# Substitutions in an antibody Fv against a Saccharomonospora TUDOR domain protein

The target was the hypervirulence associated protein TUDOR domain-containing protein from Saccharomonospora.

Target sequence: MAEFKKGDRVRWEAGNQSSVGTVEEKITSDTEAGGRTVKASKEHPQYLVRSEKTGKTAVHHPDKLHRVD

Starting Fv, with each chain numbered sequentially: VH: QVQLQQPGTELVKPGASVKLSCKASGYTDTKVYFHWVKQRPGQGLEWIGHIYLDEGDTNYNEKFKRMATLTVDKSSSTAYMQLSSLTSEDSAVYYCARANIDQRYVLEYWGQGTSVTVSS VL: EIQMTQTTSSLSASLGDRVTISCRASQDIIDQLNWYQQKPDGTVKLLIYYTDKLQSGVPSRFSGSGSGTDYSLTISNLEQEDIATYFCQQHLRRSPTFGGGTKLEIK

Predicted complex (target, then binder):
Amino acid sequence: MAEFKKGDRVRWEAGNQSSVGTVEEKITSDTEAGGRTVKASKEHPQYLVRSEKTGKTAVHHPDKLHRVD
Amino acid sequence: QVQLQQPGTELVKPGASVKLSCKASGYTDTKVYFHWVKQRPGQGLEWIGHIYLDEGDTNYNEKFKRMATLTVDKSSSTAYMQLSSLTSEDSAVYYCARANIDQRYVLEYWGQGTSVTVSS
Amino acid sequence: EIQMTQTTSSLSASLGDRVTISCRASQDIIDQLNWYQQKPDGTVKLLIYYTDKLQSGVPSRFSGSGSGTDYSLTISNLEQEDIATYFCQQHLRRSPTFGGGTKLEIK
Repeated sequence: MAEFKKGDRVRWEAGNQSSVGTVEEKITSDTEAGGRTVKASKEHPQYLVRSEKTGKTAVHHPDKLHRVD
Repeated sequence: QVQLQQPGTELVKPGASVKLSCKASGYTDTKVYFHWVKQRPGQGLEWIGHIYLDEGDTNYNEKFKRMATLTVDKSSSTAYMQLSSLTSEDSAVYYCARANIDQRYVLEYWGQGTSVTVSS
Repeated sequence: EIQMTQTTSSLSASLGDRVTISCRASQDIIDQLNWYQQKPDGTVKLLIYYTDKLQSGVPSRFSGSGSGTDYSLTISNLEQEDIATYFCQQHLRRSPTFGGGTKLEIK
């Protein structure tokens, strides 16, 4: 399972487009983020990412993120 | 507005080293990358590398990795590039540029460039 | 590494013209493309980032477009101060690479 840290540059698919951005937070417990309820644990974390293009945030599973740079 | 101050010229002998500076002034933030870009006379732009001011992390273009060393002074918002073992091929204008971490390859602010001349 | 090609190295146009400068990437760069202006005195500034986003302080006569491997910069009402060399730059992958530049002159 890929692991990321705050400040990592990552790529992900959003709708029909690829996005590039920065990891802002590793989410390891259930919380509200990215405009939705996020289910997460230390064993199954999720990541808050911010798009370089739009400045908007989203939450993704690590398997949807690919390190760039 | 952010300004990047670079010395105008440097004269250097072959085989020597030079340390170029790039001082940021105005609104300054530590979550920024300083980039360095080379331009030989009448030619295009080549990316040398960048350094993250906050933590000192560097990335280099492989072409320049053996001759360029990037450092920063966080307290003065100043970036440095040392070029070593200079030859005439290294005569060029060297620009610094600054990017925010959130758009780390968008070179938003540019210095005026330092003209380095390597001659015997 | 990703190669950026500006096939037109020099372009001459009249004041008031609409001018389009092309840039092609060797592979899909996912809109990760910037445009820079270098004035004859060597001053460089960012014009457009992420294909079509206008940098603050840049006149609205500048615009960007494209996708995939093919990108363009358009100047819609050419002015004397637009005499410059224009470079595209991809930023999908380290090391970012620049096109060879297009020198714009006013006749």

Every structure and binding effect described here was predicted by computer, not measured.

## Heavy R104V

The first mutant replaced R104 in heavy CDR-H3 with a small, uncharged valine. The starting design could not be placed reliably on the target, so the arginine had no known partners. Predicted affinity was lower. The mutant's placement was also uncertain, leaving no contacts to explain the drop.

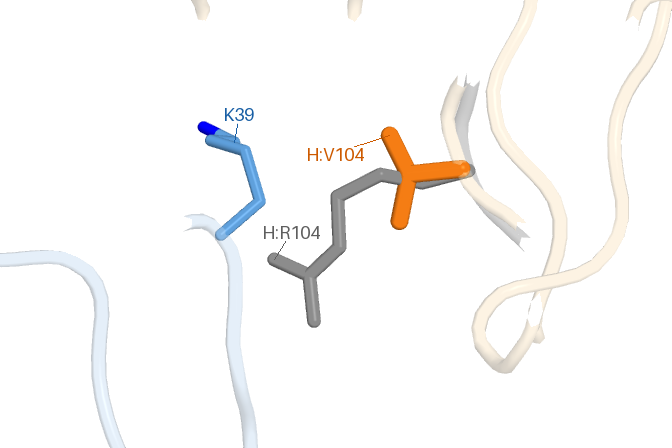
Heavy R104V near target K39, with the old binder laid onto the new pose, the old side chain gray, the new one orange and the target residue blue. Only one of the repeated predictions is pictured each time, with dashes for its possible hydrogen bonds; the description keeps to bonds found in a majority of the models.

## Heavy Y105I

Heavy Y105, whose contacts were likewise unknown, became isoleucine, giving up its ring and hydroxyl. The predicted effect was neutral. No dependable binding mode emerged, and the substitution was not kept.

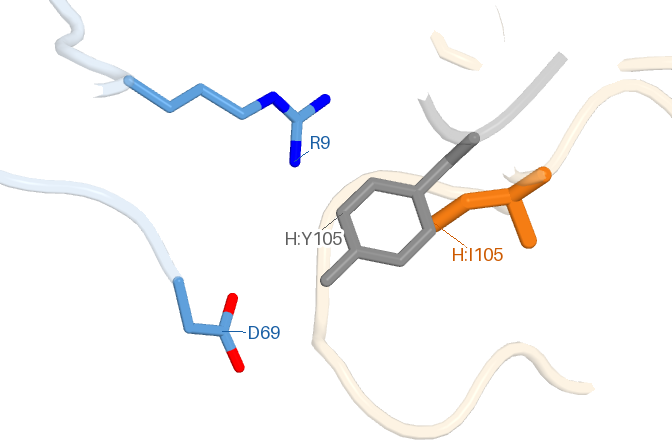
Heavy Y105I with target R9 and D69.

## Heavy I101R and light H91R

This mutant put arginines at heavy I101 in CDR-H3 and light H91 in CDR-L3, neither of which had established contacts. It was a poorer predicted binder than the start. The complex remained ill-defined, and the loss could not be assigned to either substitution.

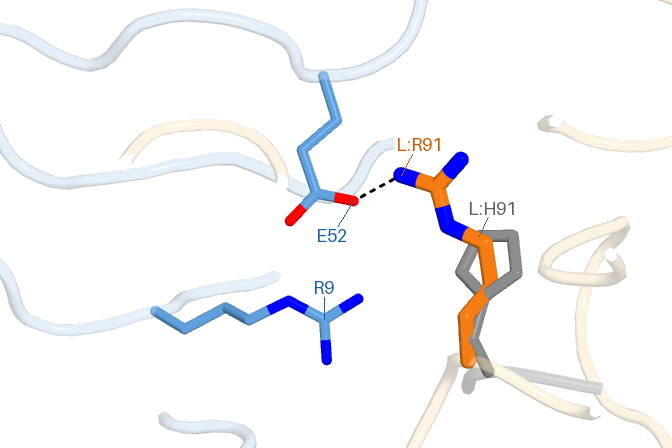
Light H91R with target R9 and E52.

## Light R94T

Threonine removed the positive charge of light R94, a CDR-L3 residue with no assignable partner. Predicted affinity hardly moved. The pose was still doubtful, and the starting Fv remained the best design so far.

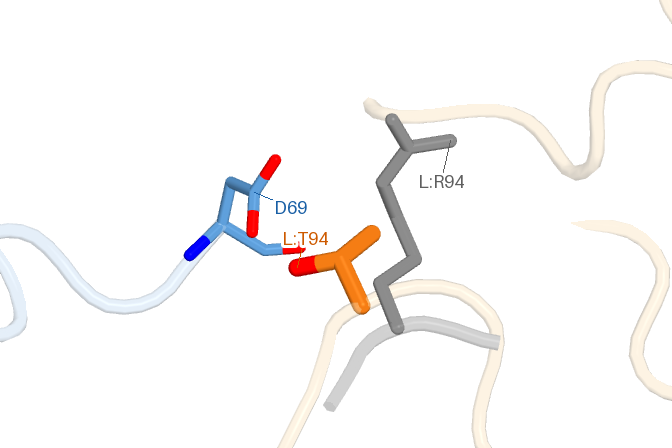
Light R94T with target D69.

## Light Y50R

In CDR-L2, aromatic light Y50, also without defined contacts, became a flexible, charged arginine. The mutant was inferior by the score and was dropped. Without a trustworthy pose, the cause stayed open.

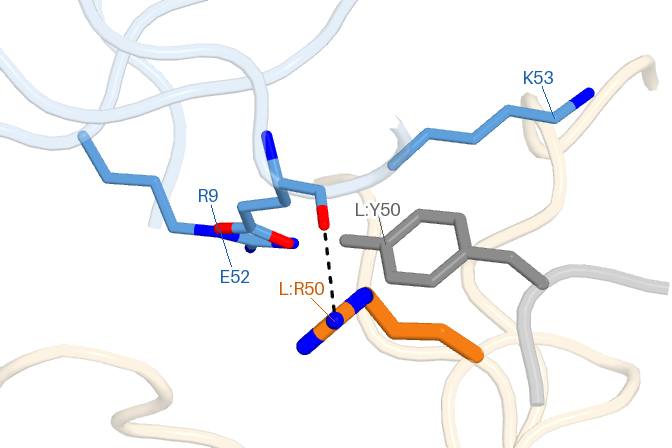
Light Y50R with target R9, E52 and K53.

## Light Q32L

Leucine replaced polar light Q32 in CDR-L1, whose surroundings were uncertain. Predicted affinity was far higher, and this became the best design so far. The Fv now had a defined pose, with light L32 resting against target V20. Leucine probably suited that spot because it can cover a hydrophobic side chain without burying an amide that needs hydrogen-bond partners.

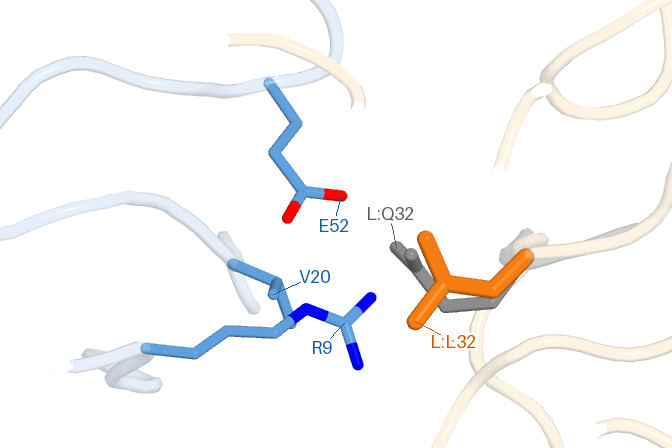
Light Q32L with target R9, V20 and E52.

## Heavy D102V

With light L32 in place, heavy D102 in CDR-H3 was changed to valine. The aspartate had lain close to target E24, another acid. The predicted effect was positive, and the substitution was carried forward. Heavy V102 leaned on target R50, while the backbone of light R94 gained a hydrogen bond to target D69. Valine likely helped by removing charge repulsion and offering nonpolar surface to the target arginine's long side chain.

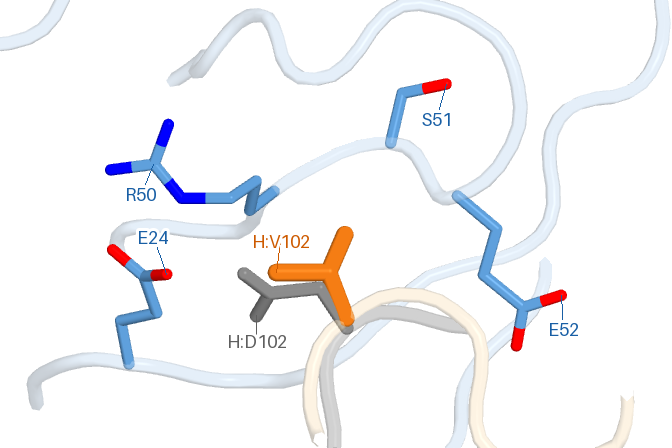
Heavy D102V with target E24, R50, S51 and E52.

## Heavy Y105H

Heavy Y105, which lay against target R9 and hydrogen-bonded to target D69, became histidine. The mutant was about level by the score, so tyrosine stayed. Histidine kept the contact with target R9, but the bonds to target D69 from this position and from the light R94 backbone disappeared. This suggested that a ring against the arginine could suffice without those bonds.

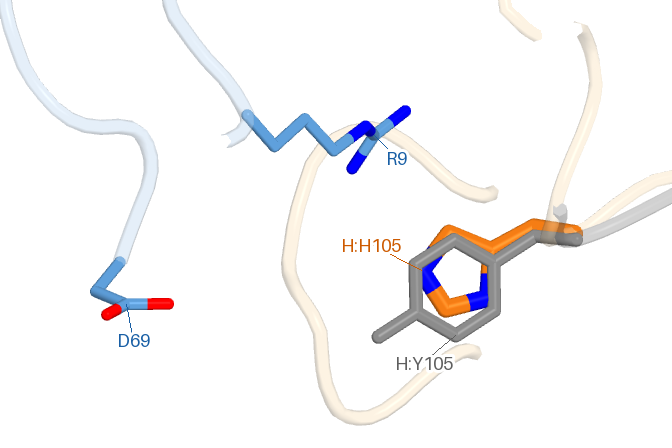
Heavy Y105H with target R9 and D69.

## Light I30Q

Glutamine replaced light I30, a CDR-L1 residue nestled against target R11 and S18. Predicted affinity was lower than for the best design so far. Glutamine formed a hydrogen bond to target S18 but lost the packing. Elsewhere, light R93 came near the similarly charged target R11, light K53 lost contact with target K53, and light R94 lost its bond to target D69. The new hydrogen bond apparently did not repay the loss of a snug nonpolar fit.

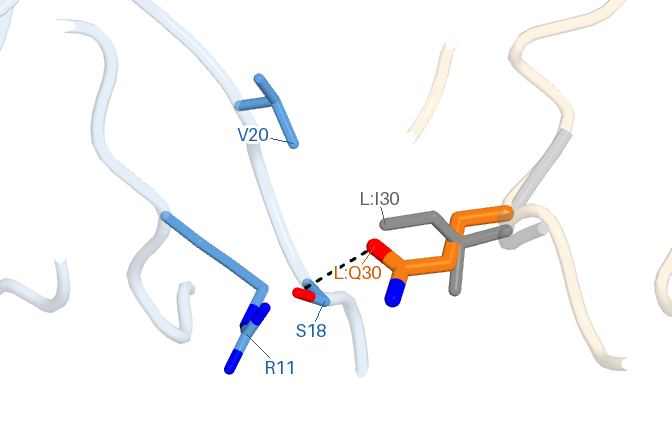
Light I30Q with target R11, S18 and V20.

## Light R93P

Light R93 in CDR-L3, which only grazed target R9 and D69, became proline. The predicted effect was negative, and arginine was retained. Proline made the same marginal contacts, while neighbouring light R94 lost its backbone bond to target D69. That bond had also vanished in heavy Y105H without evident cost, so proline's restriction of the loop backbone was a more plausible cause.

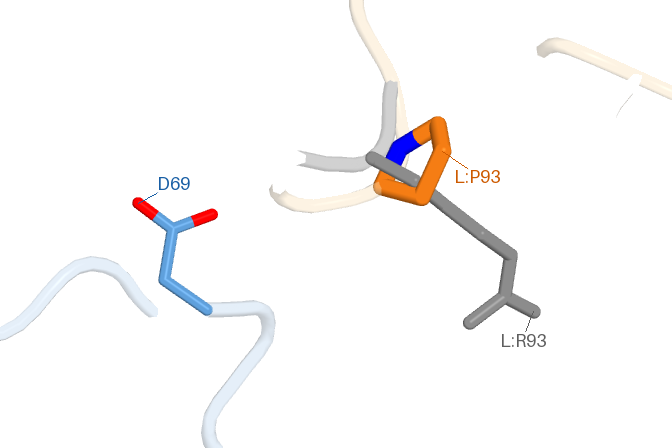
Light R93P with target D69.

## Light L92G

Light L92 in CDR-L3, which hydrogen-bonded to target R9 through its backbone, was reduced to glycine. The mutant was a comparable predicted binder and was not adopted. Glycine lost that bond and merely brushed target V68. The heavy Y105 bond to target D69 and the light D31 salt bridge to target K53 also went. However, light H91 gained a hydrogen bond to target R9 and heavy V102 reached target E52, so gains and losses may have cancelled.

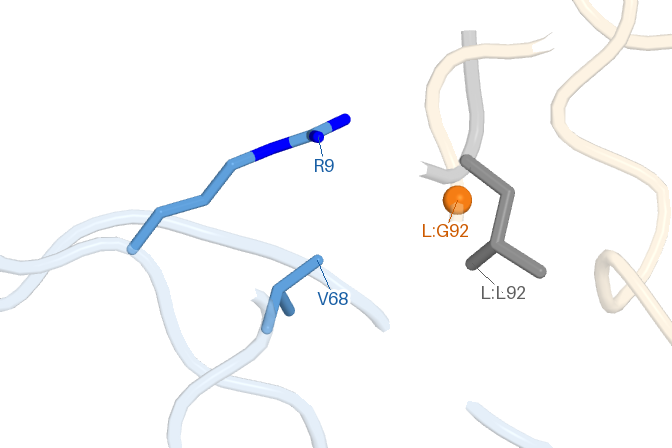
Light L92G with target R9 and V68.

## Heavy L53A and heavy I101R

Heavy L53 in CDR-H2, with no lasting target contact, became alanine, and heavy I101, in faint contact with target T22, became arginine. The mutant was superior by the score, and both substitutions entered the best design so far.

Heavy A53 still had no steady partner, whereas heavy R101 formed a salt bridge with target E24, despite lying near the positive target R50. That bridge was the likeliest source of the gain, although neither substitution was tested alone. Heavy I101R had earlier appeared in a poorer mutant, but alongside light H91R and in an Fv with no settled pose.

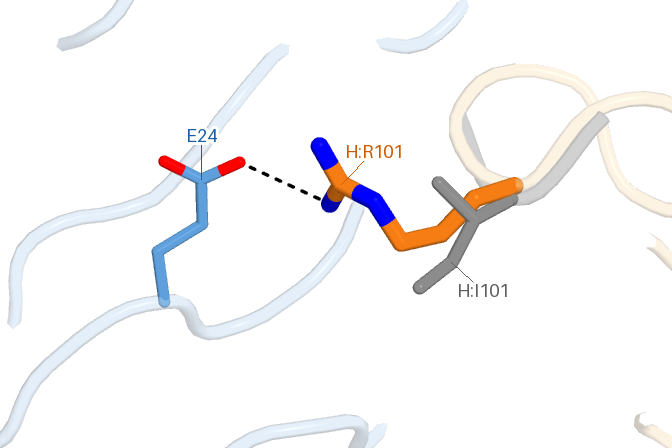
Heavy I101R with target E24.

## Light R94S

Serine replaced light R94, which touched target D69 and hydrogen-bonded to it through the backbone. Predicted affinity was essentially unchanged, and arginine stayed. Serine kept the contact but lost the bond. Together with the neutral light R94T mutant, this implied that a long, positive side chain added little here.

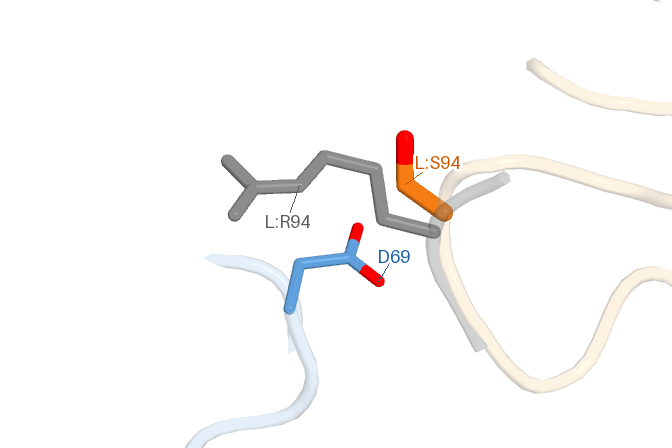
Light R94S with target D69.

## Light D31P

Light D31 in CDR-L1, the salt-bridge partner of target K53, was changed to proline. The result was a poorer predicted binder, which was set aside. Proline made no consistent contact with the target. Losing the charge pair probably contributed, and proline may also have strained the loop between light I30 and L32.

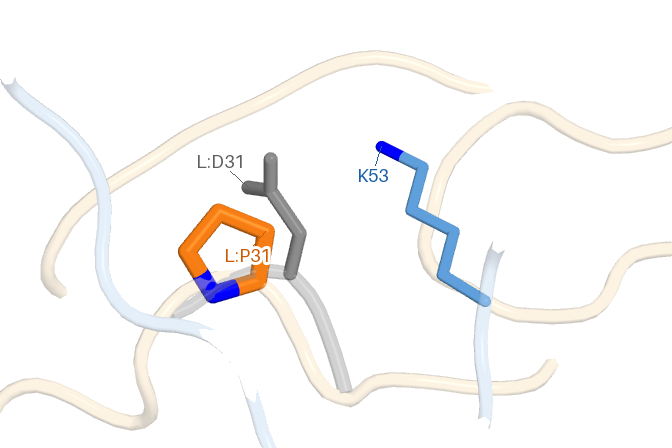
Light D31P with target K53.

## Light Y50F

Light Y50 sat against target E52 and K53 and hydrogen-bonded to the glutamate; phenylalanine removed only its hydroxyl. The predicted effect was negligible, and the best design so far stood. The ring kept both contacts without the hydrogen bond, suggesting that packing was this position's main contribution.

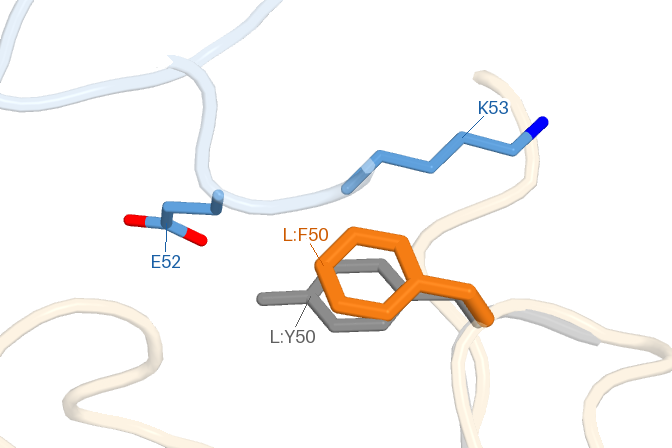
Light Y50F with target E52 and K53.

## Light D31E and light L92R

Light D31, paired with target K53, was lengthened to glutamate, while light L92, whose backbone bonded to target R9, became arginine. Predicted affinity was lower, and neither substitution was kept.

Light E31 only skimmed target K53, and light R92 lost the backbone bond and brought positive charge near target R11. Light I30 lost contact with target S18, and heavy Y105 lost its bond to target D69. As with light L92G, heavy V102 reached target E52 and light H91 bonded to target R9. A poorly spaced charge pair, new repulsion or both could have caused the decline.

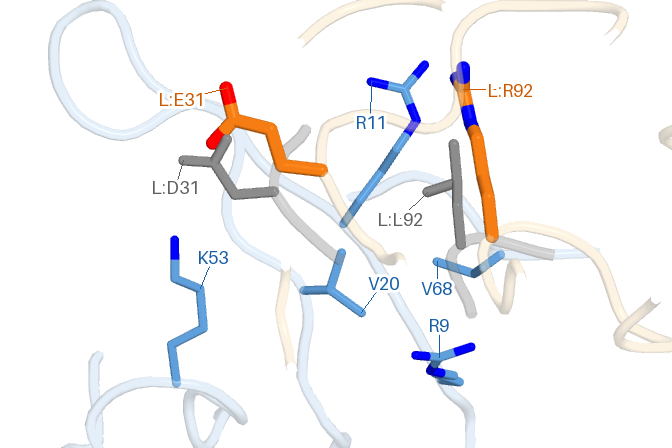
Light L92R and D31E with target R9, R11, V20, K53 and V68.

## The resulting design

The best design overall carried light Q32L with heavy D102V, L53A and I101R. It was a far better predicted binder than the start and had a confidently modelled interface.

Final Fv: VH: QVQLQQPGTELVKPGASVKLSCKASGYTDTKVYFHWVKQRPGQGLEWIGHIYADEGDTNYNEKFKRMATLTVDKSSSTAYMQLSSLTSEDSAVYYCARANRVQRYVLEYWGQGTSVTVSS VL: EIQMTQTTSSLSASLGDRVTISCRASQDIIDLLNWYQQKPDGTVKLLIYYTDKLQSGVPSRFSGSGSGTDYSLTISNLEQEDIATYFCQQHLRRSPTFGGGTKLEIK

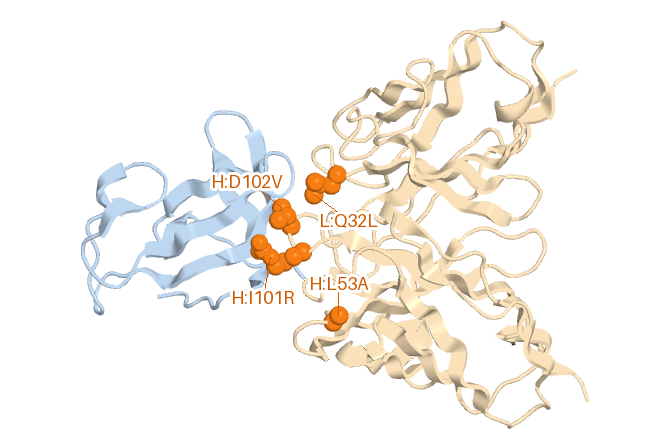
The whole final complex, with the target pale blue, the binder pale orange and the side chains that differ from the start as orange spheres.

## What this target wants from a binder

The predictions favored nonpolar side chains on the target's strands. Leucine at light 32, against target V20, gave the largest gain, and isoleucine at light 30 suited target R11 and S18 better than glutamine did. Between them, aspartate at light 31 paired with target K53.

Near target E24, the predictions favored uncharged valine over aspartate at heavy 102, and probably arginine at heavy 101. The next CDR-H3 residues extended the modelled interface. Heavy Q103 bonded to the backbone of target E52, heavy R104 bonded to target T22 and the backbone of target G7, and heavy R104 and Y105 both lay against target R9. That target arginine was also held by the backbones of light H91 and L92.

Rings served well at heavy 105 and light 50, where the tyrosine hydrogen bonds appeared dispensable, and light 92 and 94 tolerated smaller residues. The predictions argued against proline at light 31 or 93 and, less certainly, against glutamate at light 31 or extra positive charge near target R11, since light D31E and L92R were tested only together. Heavy R104V and light Y50R were also disfavored, though they were tried only before a reliable pose existed.